# Reading an antibody interface on a mycobacterial cupin

The target is a cupin domain-containing protein from Mycobacteriaceae, possibly a single domain of it: MLLAGPASATPGTGVQVETLSKNTVNGVDYIVTQITVAPGGGTGWHYHPGEVFGFIKEGTMTHYGPNCLVDDVFATGVPVKEGVGPGFVHNGRNEGSTPLVMEVVYINPVGTPLSVEVPEPENCTIP

The starting binder is an antibody Fv: VH: EVQLVESGGGLIQPGGSLRLSCAASGLDIDDYRMHWVRQAPGKGLEWVSVLQFFGAPLYADSVKGRFTISRNNSKNTLYLQMNSLRAEDTAIYYCARHVRLGLDSWGQGTLVTVSS VL: DIQMTQSPSSVSASVGDRVTITCRASQGNRYLLAWYQQKPGKAPQLLIYAAYTLHSGVPPRFSGSGSGTDFTLTITSLQPEDFASYYCQQKDLSKRLTFGGGTKVEIK

H: and L: mark the binder's heavy and light chains, numbered sequentially rather than by an antibody scheme; unprefixed residues belong to the target. The site is mostly β-strand, running from V70 through acidic D71 and D72 and nonpolar V73, F74, A75, V78 and P79 to K81, with F53 nearby. Every structure here, and every gain, loss or tie, is computed rather than measured.

## 1. H:R33D

H:R33, in CDR-H1, forms a salt bridge with D72 and a hydrogen bond to the P79 backbone. Aspartate here is predicted to weaken binding. The mutant finds no reliable placement on the target, plausibly because a carboxylate now faces D72. We keep the starting design.

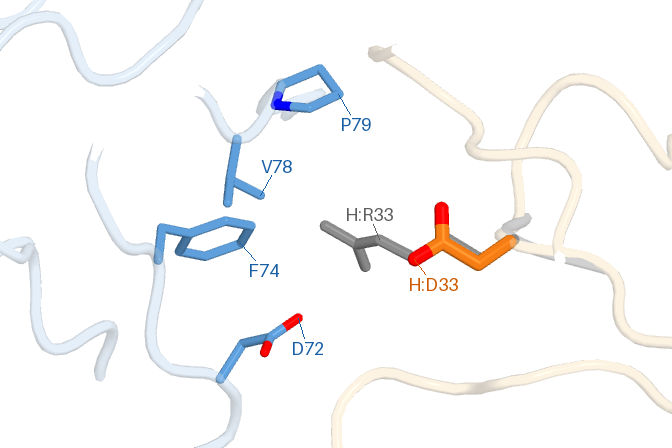
H:R33D laid onto the earlier pose near D72, F74, V78 and P79, with the old side chain gray, the new one orange and target residues blue. Throughout, dashed lines are the polar contacts of just the one model drawn; the discussion ignores those that don't recur across predictions.

## 2. H:R33M

The same arginine, linking D72 and P79, becomes methionine. Modelled with the target, this mutant seems a weaker binder, and its position is again uncertain. Methionine is long and neutral, so repulsion cannot be the whole story: the site probably needs arginine's charge and hydrogen bonding. H:R33 stays.

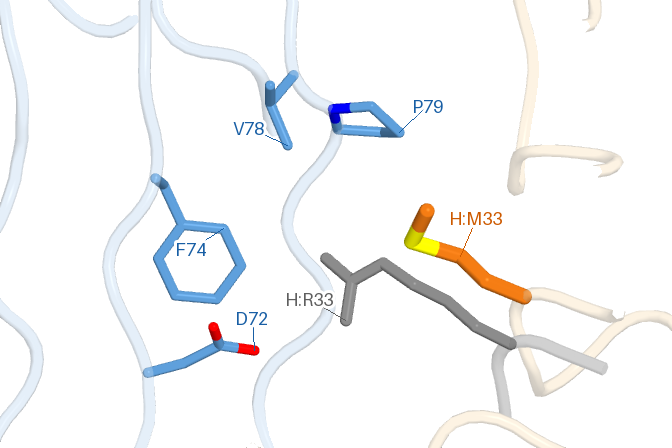
H:R33M with D72, F74, V78 and P79.

## 3. H:R100K

H:R100, in CDR-H3, rests against D71. With lysine there, predicted affinity rises. H:K100 only grazes D71, while neighbouring H:L101 picks up V70. The slimmer side chain may let the loop settle, though the contacts offer little explanation. This becomes the best design so far.

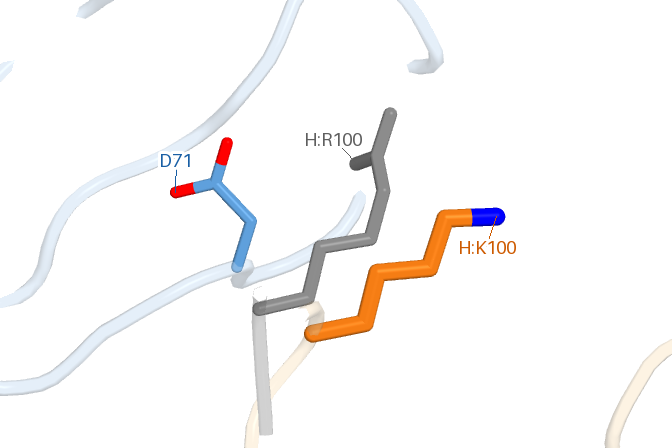
H:R100K beside D71.

## 4. L:T53R

L:T53, in CDR-L2, makes no persistent contact. After the change, the binder is expected to hold on about as tightly as the best design so far. The arginine reaches L69 and hydrogen-bonds to the V70 backbone, but ordering a long, exposed side chain may cost what those contacts earn. Threonine stays.

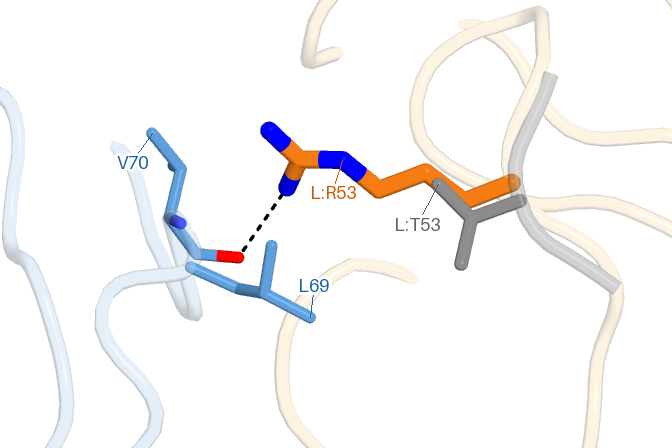
L:T53R with L69 and V70.

## 5. L:L93A

L:L93, in CDR-L3, now lies against A75. Alanine is computed to favour the interaction. It touches V73, F74 and A75, and its backbone hydrogen-bonds to that of A75, suggesting that leucine held the loop off the strand. H:K100 gains a salt bridge with D71 and L:L32 meets V73, while H:L101 leaves V70 and D72, and L:Y31 leaves V73. We carry the change forward.

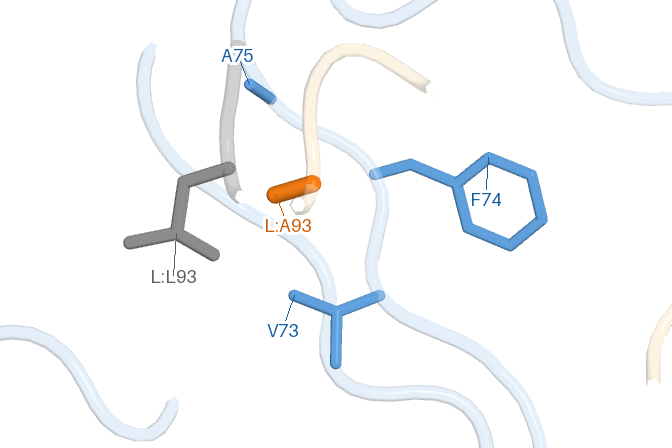
L:L93A with V73, F74 and A75, the old binder laid onto the new pose.

## 6. L:L32F

L:L32, in CDR-L1, sits against D72 and V73. Phenylalanine lowers the predicted affinity. The ring touches the same residues, but L:A93 loses F74, so the extra bulk may disturb the close fit of CDR-L3. We keep leucine.

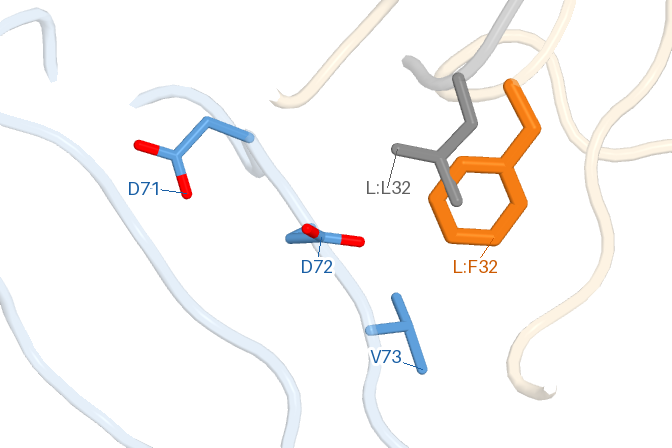
L:L32F with D71, D72 and V73.

## 7. H:F53W + L:S94T + L:K95E

H:F53, in CDR-H2, touches P79 and K81. In CDR-L3, L:S94 brushes A75 and V78, while L:K95 forms a salt bridge with D72, hydrogen-bonds to the V73 backbone and touches F74 and V78. Together, the changes are predicted to strengthen binding.

H:W53 spreads across F74, P79, V80 and K81, and L:T94 remains marginal. L:E95 keeps the nonpolar contacts but trades the polar ones for a like charge near D72. Meanwhile, H:R33 regains a D72 salt bridge that had lapsed and releases the P79 backbone, L:K91 hydrogen-bonds to the V73 backbone, H:F54 meets the target's F53 again, and L:A93 loses F74. Broader packing and rearranged polar contacts may outweigh the repulsion, but no single change can be credited. All three go forward.

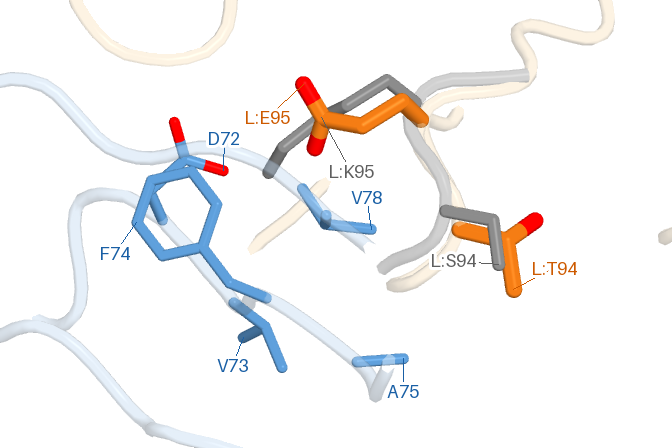
L:K95E and L:S94T with D72, V73, F74, A75 and V78.

## 8. L:L32F

In this new background, L:L32 still contacts D72 and V73. The modelled phenylalanine mutant again looks like a weaker binder. The ring retains only V73, which L:Y31 also reaches, while L:A93 loses V73 and A75, backbone hydrogen bond included. In both backgrounds, then, the ring seems to unseat CDR-L3. Leucine stays.

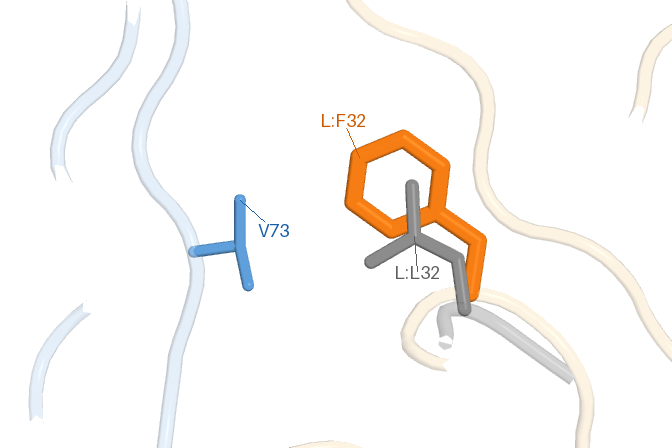
L:L32F beside V73, the old binder laid onto the new pose.

## 9. H:D31E

H:D31, in CDR-H1, forms a salt bridge with K81. With glutamate, predicted affinity holds steady. The longer acid hardly reaches K81, L:Y31 gains V73 and L:E95 loses F74. The bridge may be worth little, as is common for exposed ion pairs. We retain aspartate.

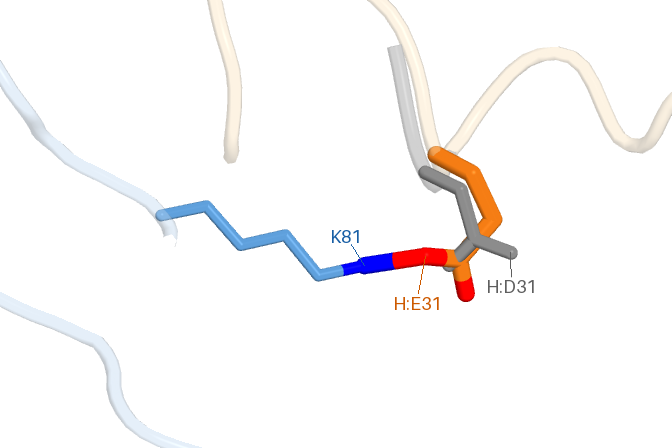
H:D31E beside K81.

## 10. H:Q52M + H:F54M + H:A56V + L:Y52S

In CDR-H2, H:Q52 touches P79, H:F54 touches P79 and the target's F53, and H:A56 just skims P79. L:Y52, in CDR-L2, has no lasting contact. This mutant is expected to grip more tightly than the best design so far.

The methionines keep their predecessors' partners, and H:V56 now sits properly against P79. L:S52 remains out of contact, and L:E95 loses F74. A more complete nonpolar wrap around the proline ring is a plausible reason, although the changes are not tested separately. All four are kept.

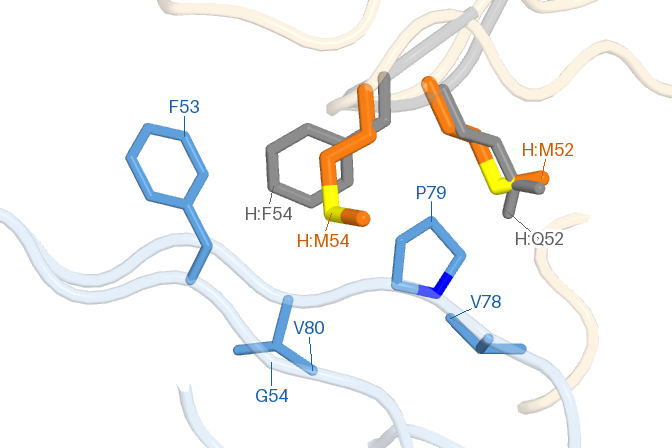
H:F54M and H:Q52M with the target's F53, G54, V78, P79 and V80.

## 11. H:D30E + L:N29D + L:K91R

Neither H:D30 nor L:N29 holds a steady contact at this stage; L:K91, in CDR-L3, forms a salt bridge with D72 and hydrogen-bonds to the V73 backbone. The combination is computed to disfavour binding. L:R91 preserves both interactions, and the new acids engage nothing. However, L:R30 loses a salt bridge it had formed with the target's E95, and L:A93 loses V73. The cost may be indirect, but this mutant alone cannot assign it. None of the changes is kept.

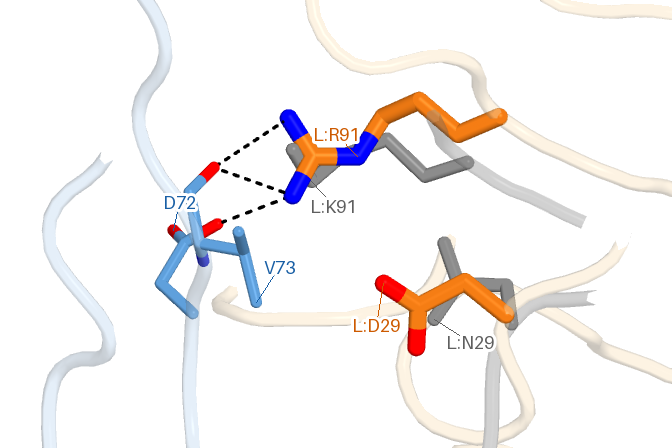
L:K91R and L:N29D, with D72 and V73.

## 12. L:H55Q

L:H55, in CDR-L2, has no regular partner on the target. Glutamine leaves predicted affinity essentially as it is. It finds no partner either, as one would expect away from the interface. Histidine stays.

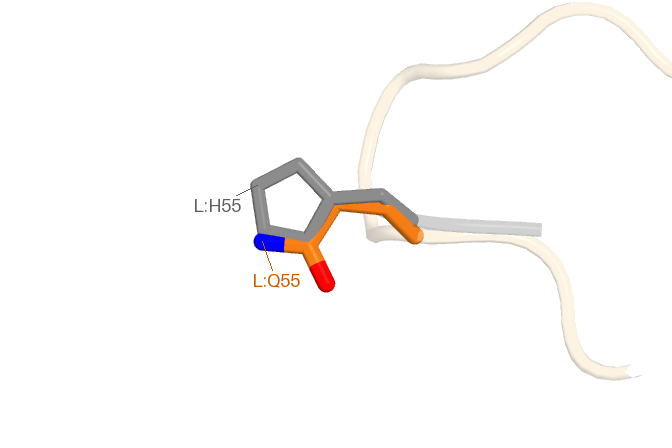
L:H55Q, with no target residue close enough to draw.

## 13. L:N29D

L:N29, in CDR-L1 and out of steady contact, now changes alone. Aspartate is predicted to weaken binding. It engages nothing itself, yet the bridge from L:R30 to the target's E95 and the contact between L:A93 and V73 vanish again. This change could therefore account for mutant 11, leaving the other two changes there unjudged. The acid may divert the adjacent arginine or be repelled by the acidic surface. We keep asparagine.

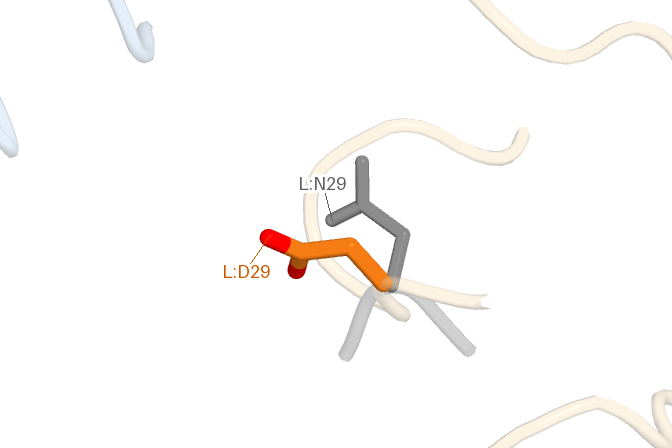
L:N29D, with no target residue near enough to show.

## 14. H:I29L

H:I29, in CDR-H1, makes no sustained target contact. In the model, the leucine mutant seems no different as a binder. Leucine also stays clear of the target, and although H:L101 loses D72, this conservative swap is apparently tolerated. It is not carried forward.

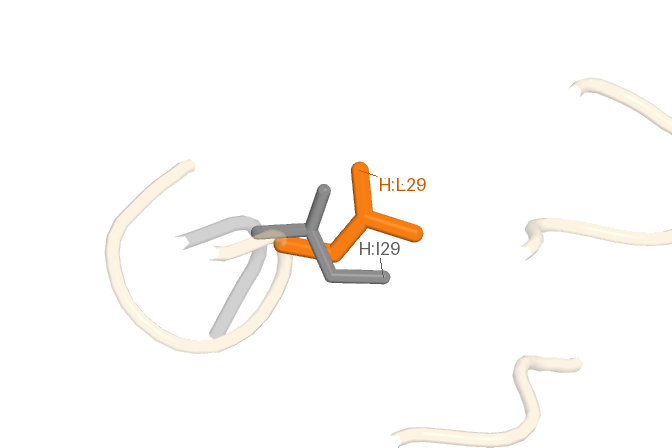
H:I29L, with no target residue in drawing range.

## 15. L:Y31M

L:Y31, in CDR-L1, only grazes V70 by now. With methionine, affinity is expected to stay about level. Even that light contact goes, suggesting that the ring contributes little here. Tyrosine remains.

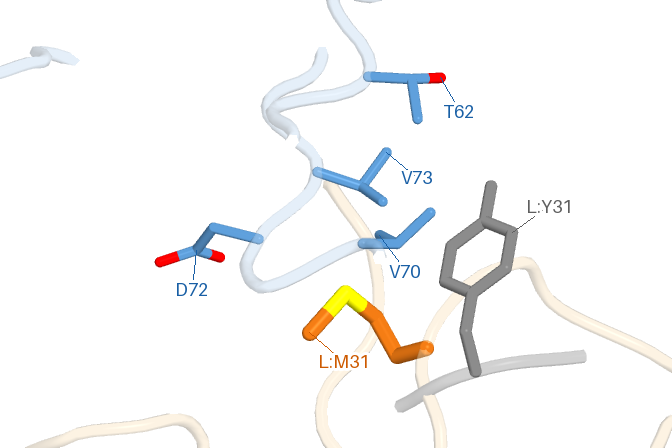
L:Y31M with T62, V70, D72 and V73.

## 16. H:V56K + L:A93T + L:T94S

H:V56 rests on P79. L:A93 touches V73 and A75 and makes the backbone hydrogen bond with A75, while L:T94 brushes A75 and V78. After these changes, the binder is predicted to hold on more loosely than the best design so far.

H:K56 keeps P79 and adds a hydrogen bond to the G77 backbone. L:T93 still touches A75 but loses V73 and the backbone bond, L:S94 drifts out of contact, and L:R30 loses the target's E95. Threonine may obstruct the strand much as leucine seemed to, though the other changes could share the blame. All are dropped.

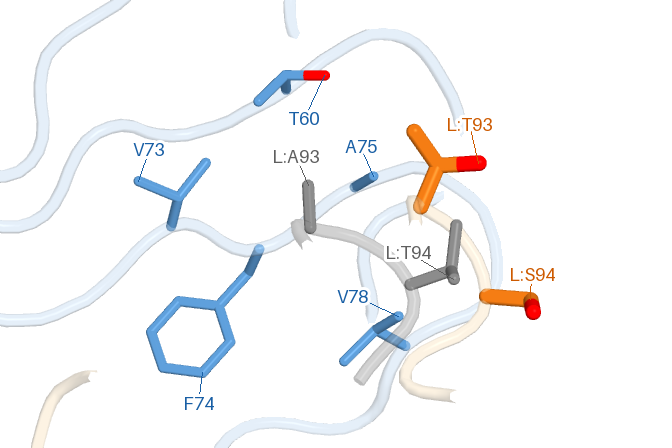
L:A93T and L:T94S with T60, V73, F74, A75 and V78.

## The final design

The best design overall is mutant 10, predicted to bind far better than the start, with a confidently modelled interface. It carries H:Q52M + H:F53W + H:F54M + H:A56V + H:R100K + L:Y52S + L:L93A + L:S94T + L:K95E.

Its sequence is: VH: EVQLVESGGGLIQPGGSLRLSCAASGLDIDDYRMHWVRQAPGKGLEWVSVLMWMGVPLYADSVKGRFTISRNNSKNTLYLQMNSLRAEDTAIYYCARHVKLGLDSWGQGTLVTVSS VL: DIQMTQSPSSVSASVGDRVTITCRASQGNRYLLAWYQQKPGKAPQLLIYAASTLHSGVPPRFSGSGSGTDFTLTITSLQPEDFASYYCQQKDATERLTFGGGTKVEIK

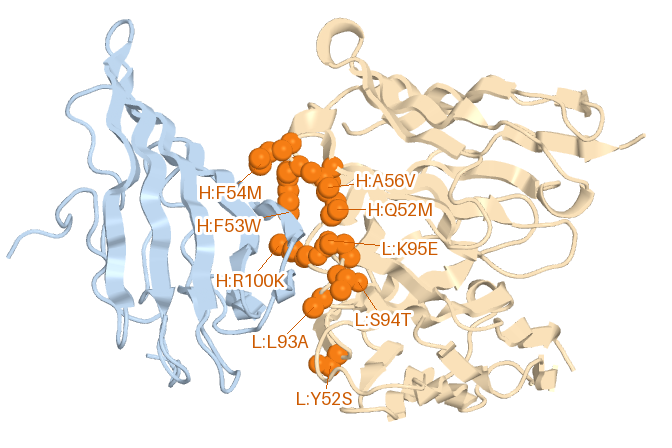
The final complex, target pale blue and binder pale orange, with side chains that differ from the start as orange spheres.

## What this target wants

The predictions favour positive charge at D72, supplied by H:R33 and L:K91, with neither an acid nor methionine replacing that arginine. They favour a nonpolar CDR-H2 around P79: methionines at H:52 and H:54, valine at H:56, and tryptophan at H:53 reaching F74, V80 and K81. That support comes from grouped changes, as does the tolerance of L:E95 near D72, which is no evidence that an acid helps there.

Along V73 to A75, the models prefer a close approach: a small alanine at L:93 that permits the backbone hydrogen bond, and leucine rather than phenylalanine at L:32. Lysine is preferred to arginine at H:100, beside H:L101 on D71 and D72. At the edge, the predictions favour keeping L:R30 paired with the target's E95 and avoiding aspartate at L:29. The H:D31 bridge to K81 looks less critical, and extra peripheral contacts do not by themselves raise predicted affinity.